Mutations in an antibody Fv modelled against a Bacillaceae acylphosphatase

The target was an acylphosphatase from Bacillaceae: MKRLHVIVHGRVQGVGFRYYAQHEALKWDLTGWVKNNEDGTVELEAQGHEERIHLFIDKIRQGSPFSKVTHLDIQSIDPIPNEKTFRIIY

Starting Fv, numbered sequentially along each chain: VH: QVQLVESGGGVVQPGRSLRLSCAASGFTFSDYHMHWVRQAPGKGLEWVAIISQDDDKEYYADSVKGRFTISRDNSKNTLHLQMNSLRAEDTAIYYCARMYIDLKVDGFGAALDVWGQGTTVTVSS VL: QSVLTQPPSVSEAPRQRVTISCSGSSSNTGIFFFNWYQQFPGKAPKLLIYYNKKRPSGVSDRFSGSKSGTSASLAISGLQSEDEAYYYCAAWDLDLDAGVFGGGTKLTVL

The predicted pose of the binder on its target:
């Protein structure tokens, strides 16, 4: 069980990125959350099996169809027990 | 004042090629993702291809992959569709369309707010 | 068959209200936002509703959109003869990595 904290940089707000992230996270059975930051970045945490998190990060680096991801800031953090969902924070 | 005008349609035999163009005016062309959408006679709308504003992403319907190429020239405000290996089922009116992004609504989708009048492609023996 | 299913036709009397449905299957988990287009014969489509419920400038508030689960609805109130047209729902499908249109609905005002 592994958890990542990620800051997504680029043209990533207003382009459906949070819905894309949620869709991909649910596909890989990941839990966590995603939100838009005031500085124009997208912030997320994702938790699950290490192999599935890596597949998810590959998709986040690719970005949603209408986005442009320039780089990711990734940090490993402690897992949260009993997390059941991947939610969008508004 | 915002306008899209398609050209390059015509009648061609199966297996031949055509190149469609779309001239844009009245807006900053390089700020928009651009689409081709087609409509066969008496049929509904079908998405064909999309090119990003940055010219770095292209998306194609499965029915045209490997045969059609979307491109854009931001210096000339033009969008193109190169159509190779044409088939009878490619017969349609082809529309150029501009994708709208509402940054105030945190959503997405191919919201096409400006359309040209279309150019007709007929593929027949 | 389209990924998005619309009735082929609907009809209603003038000044009444009509609803046009657009159904995605329960397996279409990659569709979040619906757009609606109006098309008169021989004319290009016109955007009526985007992102489920937003109206572009210049579109009458007689037109409204909504989403429930994987399905969407376009409602037209105060029906007028000039509303006779074809209506298409559309979405971006994240699973197909493609735009999709419904098959279209012909509206007849009786």
């Amino acid at each position: 069980m592994k958890r990542l904290h990620v800051i997504v940089h680029g043209r990533v707000q207003g382009v459906g990125f949070r819905y894309y992230a949620q869709h991909e996270a649910l596909k890989w059975d990941l839990t966590g959350w995603v939100k838009n930051n005031e500085d124009g970045t997208v912030e997320l945490e994702a938790q699950g099996h290490e192999e599935r998190i890596h597949l998810f990060i590959d998709k986040i680096r690719q970005g949603s169809p209408f986005s442009k991801v320039t780089h990711l800031d990734i940090q490993s953090i402690d897992p949260i027990p009993n997390e059941k969902t991947f939610r969008i924070i508004y | 004042q915002v306008q899209l005008v398609e050209s390059g349609g015509g009648v061609v035999q199966p297996g031949r090629s055509l190149r469609l163009s779309c001239a844009a005016s009245g807006f900053t062309f390089s700020d928009y993702h651009m689409h081709w959408v087609r409509q066969a006679p008496g049929k509904g709308l079908e998405w064909v291809a999309i090119i990003s504003q940055d010219d770095d992403k292209e998306y194609y319907a499965d029915s045209v992959k490997g045969r059609f190429t979307i491109s854009r020239d931001n210096s000339k405000n033009t969008l193109h569709l190169q159509m190779n290996s044409l088939r009878a089922e490619d017969t349609a009116i082809y529309y150029c369309a501009r994708m709208y992004i509402d940054l105030k609504v945190d959503g997405f989708g191919a919201a096409l707010d400006v359309w040209g009048q279309g150019t007709t492609v007929t593929v027949s023996s | 068959q389209s990924v998005l299913t619309q009735p082929p036709s609907v009809s209603e009397a003038p000044r009444q209200r009509v609803t046009i449905s657009c159904s995605g299957s329960s397996s279409n988990t990659g569709i979040f936002f619906f757009n609606w287009y109006q098309q008169f014969p021989g004319k290009a489509p016109k955007l009526l509703i985007y992102y489920n419920k937003k109206r572009p400038s210049g579109v009458s508030d007689r037109f409204s959109g909504s989403k429930s689960g994987t399905s969407a609805s376009l409602a037209i109130s105060g029906l007028q003869s000039e509303d006779e047209a074809y209506y298409y729902c559309a979405a971006w499908d994240l699973d197909l990595d493609a735009g999709v249109f419904g098959g279209g609905t012909k509206l007849t005002v009786l």

All structures and binding effects described here were predicted by computation, and none was measured.

1. VH F108V with VL G30S weakened predicted binding. In CDR-H3, Phe108 had rested against target Val15, Gly16 and Phe66; the smaller valine gave up Val15 and touched Pro65 instead. VL Ser30 only grazed target His23, as glycine had. The lost aromatic surface may have been responsible, and the starting design remained the template.

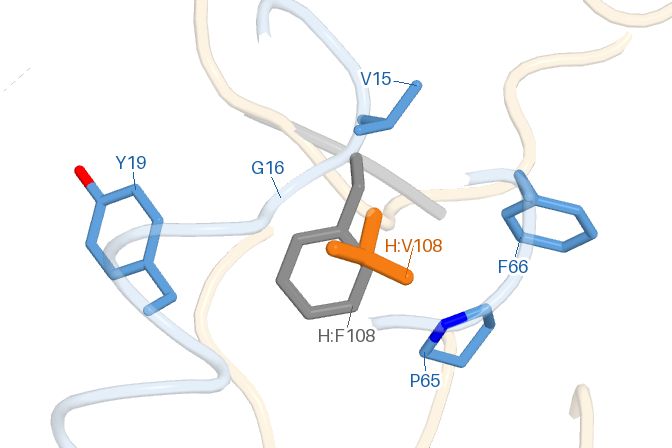
VH F108V near target Val15, Gly16, Pro65 and Phe66, with the old side chain gray, the new one orange and target residues blue. Dashes in these pictures mark polar contacts in a single prediction; some don't hold up in repeat predictions, and the text doesn't count them.

2. Predicted affinity decreased with VL F33Y and W92Y. Tyr92 preserved tryptophan's contacts with target Pro65 and Phe66, but Tyr33 largely lost phenylalanine's packing against target Tyr19. The VL Thr29 backbone also lost its hydrogen bond to target His23. Polar hydroxyls may have suited these aromatic contacts poorly, and both mutations were dropped.

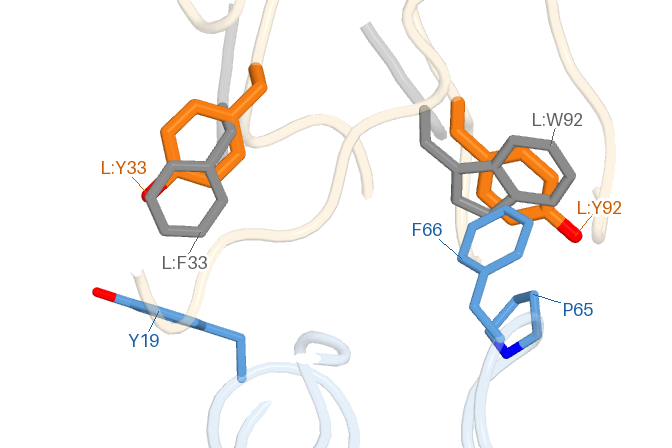
VL W92Y and F33Y with target Tyr19, Pro65 and Phe66.

3. VH Q53L and L103P left predicted binding essentially unchanged. Leu53 lay against target Arg11, which glutamine had only brushed. Pro103 lost leucine's contact with target Gly14, while VH Asp106 gained a hydrogen bond to that backbone. Gains and losses may have cancelled, and the template stayed.

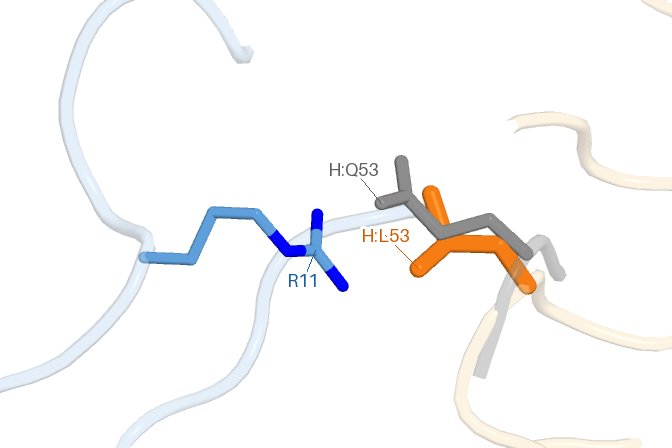
VH Q53L beside target Arg11.

4. With VH D56E and VL G30L, predicted binding was weaker. The longer Glu56 formed a salt bridge with target Lys68, and Leu30 packed against target His23; both original residues had barely reached these partners. However, the VL Thr29 backbone bond to His23 disappeared. Replacing glycine may have strained CDR-L1, and the pair was discarded.

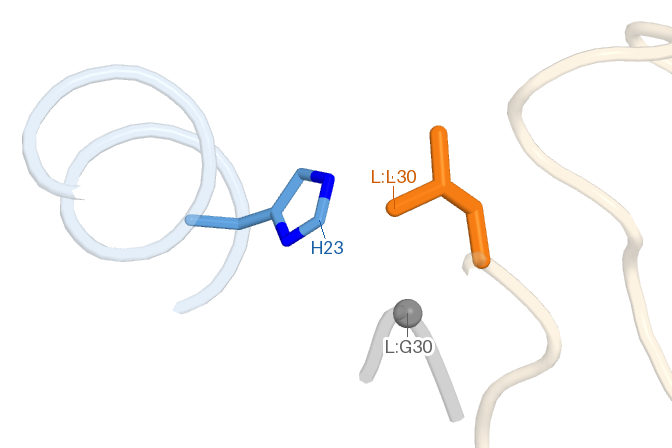
VL G30L beside target His23.

5. VH G107P and G109Y decreased predicted affinity. Gly107 had skimmed the target's Gly14–Gly16 loop, whereas proline met Tyr19. Tyr109 lost even glycine's marginal contact with target Phe66. CDR-H3 may have needed glycine's flexibility to fit this surface, and neither mutation was kept.

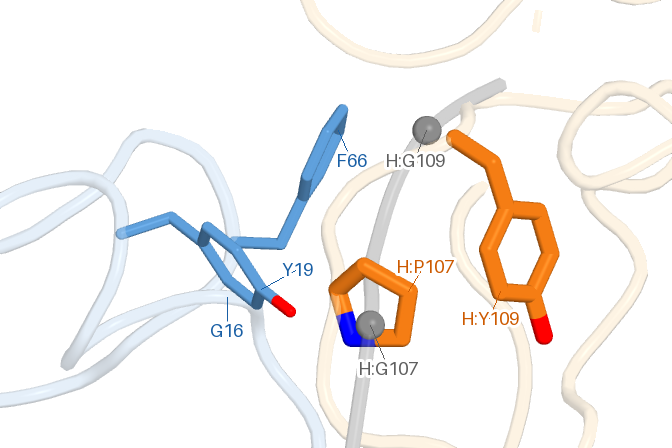
VH G107P and G109Y with target Gly16, Tyr19 and Phe66.

6. VH D54F with VL T29K strengthened predicted binding. In CDR-H2, Phe54 exchanged aspartate's salt bridge to target Arg11 for packing against Arg11 and Lys68, whose long, positively charged side chains can accommodate an aromatic ring. Lys29 lost threonine's backbone bond to target His23, and VH Phe108 left target Val15. The new packing was the likelier benefit, though it was not tested alone. This design became the template.

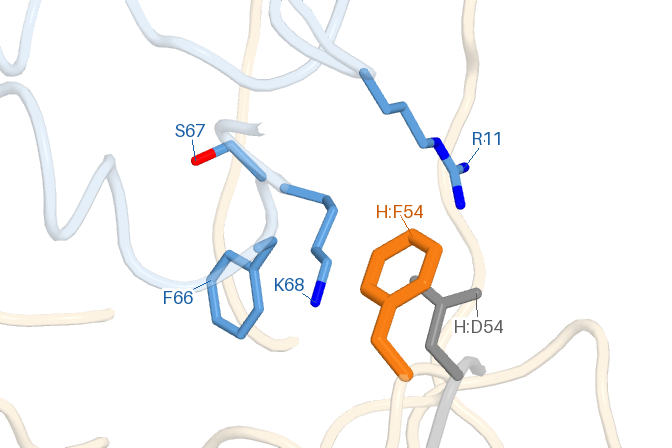
VH D54F with target Arg11, Phe66, Ser67 and Lys68.

7. Predicted affinity increased with VH A110I, which was carried forward. Neither alanine nor isoleucine made a lasting target contact, although VH Lys57 now packed against target Pro65. The effect was presumably indirect, perhaps through firmer support of CDR-H3.

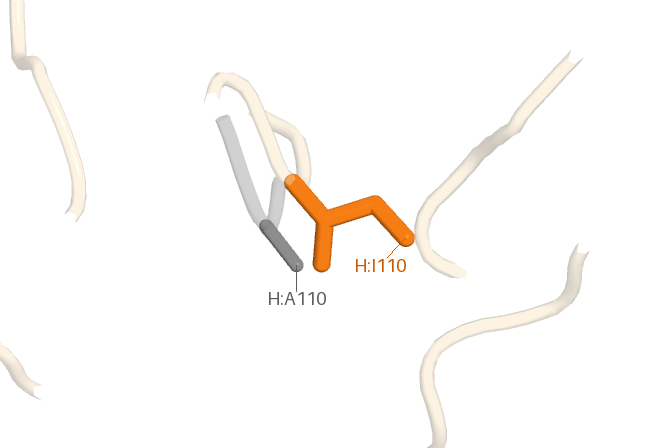
VH A110I, with no target residue close enough to be drawn.

8. VH M99F and VL L94F made predicted binding much weaker. Phe99 lost methionine's contact with target Phe66, while Phe94 kept target Tyr20 but traded His23 for Pro65. In CDR-H2, VH Phe54 also separated from target Lys68, and VH Gln53 lost a hydrogen bond to target Arg11. The bulkier rings may have shifted the interface, and the template was retained.

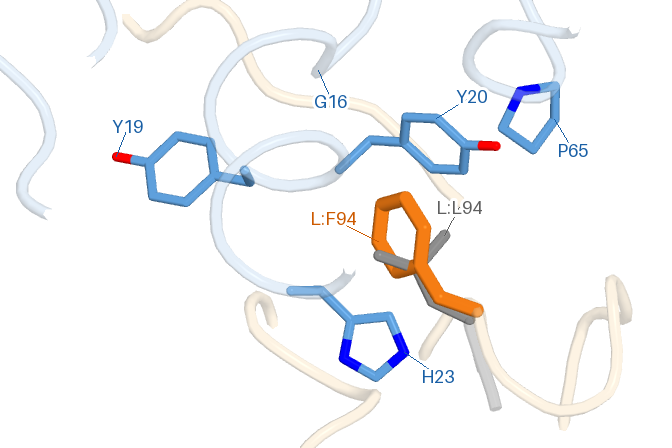
VL L94F with target Tyr19, Tyr20, His23 and Pro65.

9. For VH M99N with VL P56L, predicted binding was stronger, and both entered the template. Asn99 scarcely reached target Phe66, against which methionine had packed, and VL position 56 had no steady target contact before or after. The VH Gln53 bond to target Arg11 was lost again. The contacts did not explain the gain or show which mutation produced it.

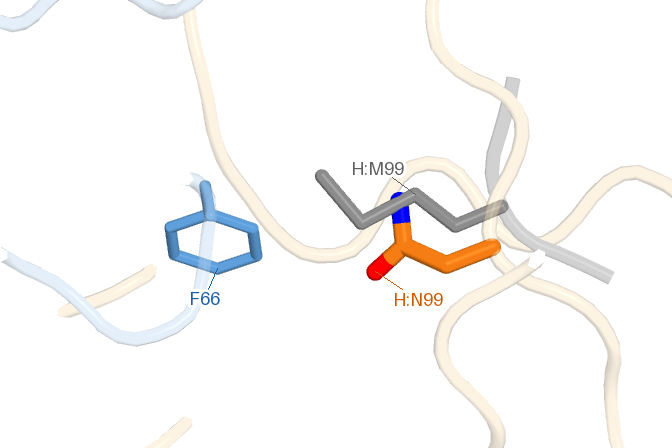
VH M99N near target Phe66.

10. VH D106K sharply decreased predicted affinity and was rejected. Asp106 had touched target Gly14, hydrogen-bonded to the Val15 and Gly16 backbone and formed a salt bridge with Arg18. Lysine lost all of these and lay against target Tyr19 and Tyr90; the backbone bond between VH Gly107 and target Gly16 also broke. Backbone amides beside an arginine make a natural site for a carboxylate, which probably explained why a positive charge fitted so badly.

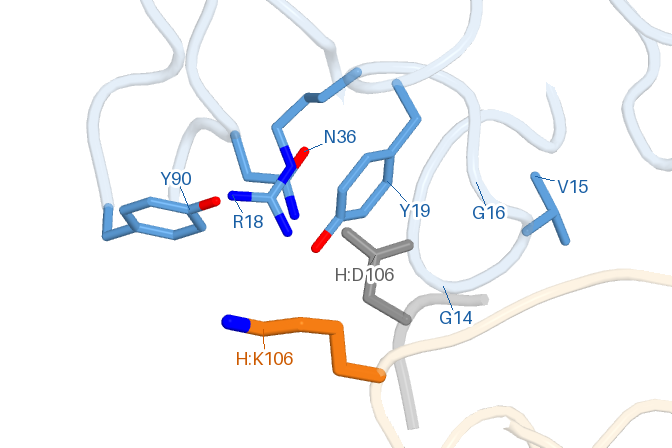
VH D106K with target Gly14, Val15, Gly16, Arg18, Tyr19 and Tyr90.

11. Predicted binding weakened with VL F32R and L94I. Arg32 kept phenylalanine's contact with target Tyr19 but exchanged packing on His23 for a hydrogen bond to Gln22. Ile94, like leucine, met target Tyr20 and His23. VL Asp95 moved near the similarly charged target Glu24. That repulsion or the missing ring may have outweighed the new contacts, and the template stood.

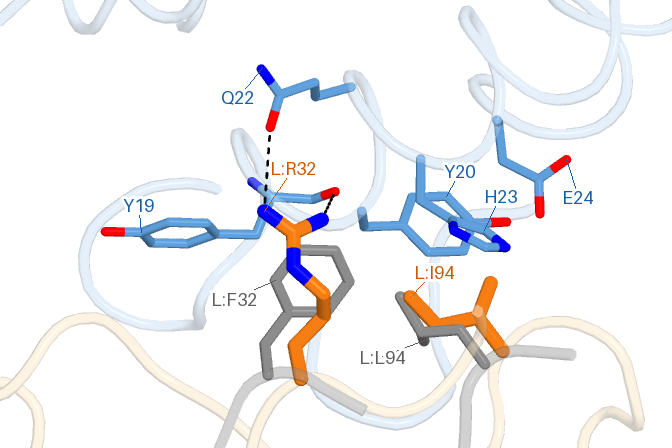
VL F32R and L94I with target Tyr19, Tyr20, Gln22, His23 and Glu24.

12. VL F33L alone produced much weaker predicted binding and was dropped. Leucine still touched target Tyr19, and VH Phe108 gained a contact there, so lost contacts could not account for the drop. Together with round 2, this suggested a preference for a flat, nonpolar ring at this position.

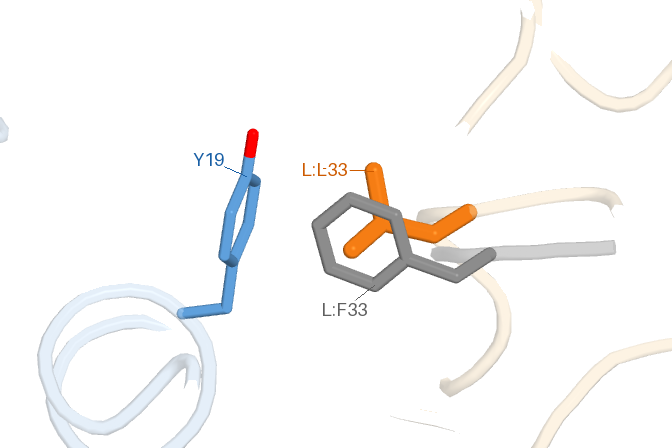
VL F33L beside target Tyr19.

13. Predicted affinity fell with VH D102S, which was not retained. Both aspartate and serine barely reached target Gly14, but the neighbouring VH Leu103 lost its packing there. Asp102 may have helped to shape CDR-H3.

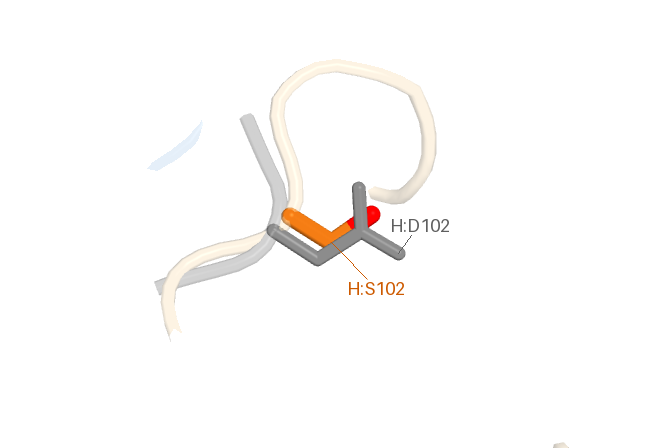
VH D102S, with no target residue near enough to be shown.

14. VH E58K and VL F32Y had little effect on predicted binding, so the template was unchanged. Position 58 made no lasting target contact with either charge, although VH Lys57 lost its bond to the target Ser64 backbone. Tyr32 preserved the packing against target Tyr19 and His23 and added a hydrogen bond to His23, suggesting that either ring was acceptable.

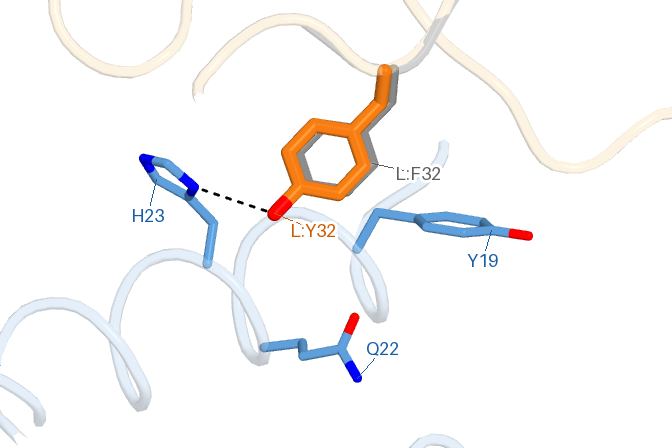
VL F32Y with target Tyr19, Gln22 and His23.

15. Predicted affinity stayed about the same with VH L103I, which was not adopted. Isoleucine loosened leucine's contact with target Gly14, while VH Asp106 gained a hydrogen bond to that backbone. As in round 3, this position appeared tolerant.

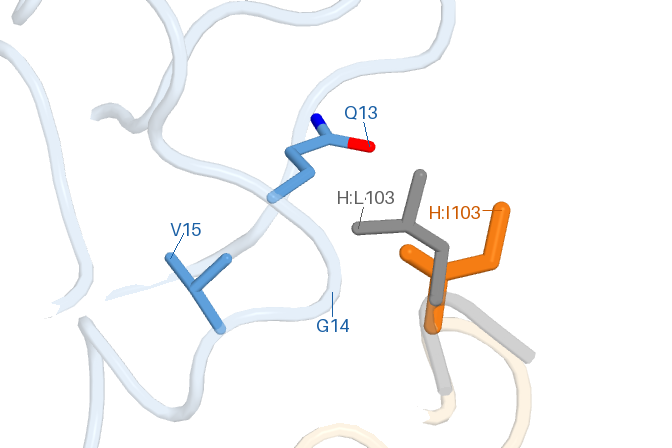
VH L103I with target Gln13, Gly14 and Val15.

16. VH G109M with VL D95W greatly weakened predicted binding, and both were discarded. Met109, like glycine, only grazed target Phe66, and Trp95 replaced aspartate's hydrogen bond to target His23 with packing. VH Gly107 lost its backbone bond to target Gly16, VH Leu103 left Gly14, and VL Trp92 left Phe66. Added bulk at either site may have displaced the CDR3 loops.

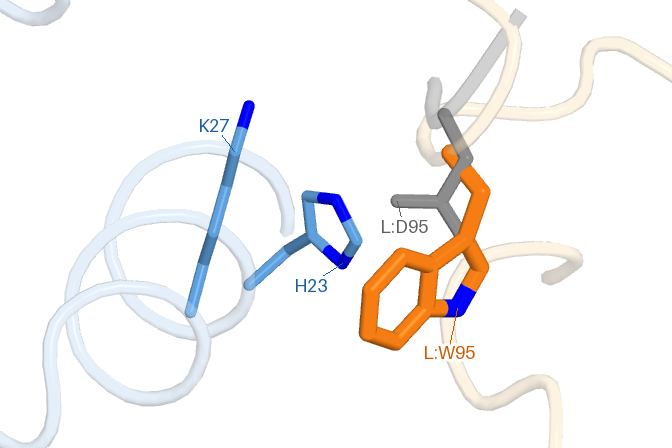
VL D95W with target His23 and Lys27.

The best design came from round 9 and carried VH D54F, M99N and A110I with VL T29K and P56L. Its predicted binding was much stronger than that of the starting Fv, and its interface was modelled with confidence.

Final sequence: VH: QVQLVESGGGVVQPGRSLRLSCAASGFTFSDYHMHWVRQAPGKGLEWVAIISQFDDKEYYADSVKGRFTISRDNSKNTLHLQMNSLRAEDTAIYYCARNYIDLKVDGFGIALDVWGQGTTVTVSS VL: QSVLTQPPSVSEAPRQRVTISCSGSSSNKGIFFFNWYQQFPGKAPKLLIYYNKKRLSGVSDRFSGSKSGTSASLAISGLQSEDEAYYYCAAWDLDLDAGVFGGGTKLTVL

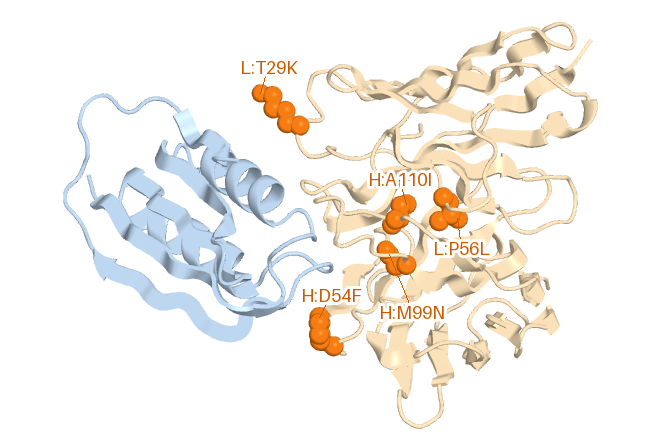
The final complex, with the target pale blue, the binder pale orange and side chains that differ from the start as orange spheres.

Overall, the predictions favored a carboxylate at VH 106, facing the target's Gly14–Gly16 loop and Arg18, and phenylalanine at VL 33 against target Tyr19. These had the clearest support from single mutations, along with VH Asp102 and Ile110, which seemed to act indirectly.

The favored design also surrounded target Pro65 and Phe66 with aromatic or nonpolar side chains: VH His33, Ile50, Tyr59 and Phe108, and VL Trp92. Along the target helix, it placed a ring at VL 32 against Tyr19 and His23, VL Leu94 against Tyr20 and His23, and VL Asp95 in a hydrogen bond with His23. VH Phe54 covered target Arg11 and Lys68, VH Asp56 paired with Lys68, and VH Lys57 bonded to the backbone of target Gln62, Ser64 and Ser67.

The predictions argued most strongly against a positive charge at VH 106 and losing the ring at VL 33. Less certainly, because the mutations came in pairs, they disfavored large rings at VH 99, VL 94 or VL 95 and replacing the glycines at VH 107, VH 109 and VL 30.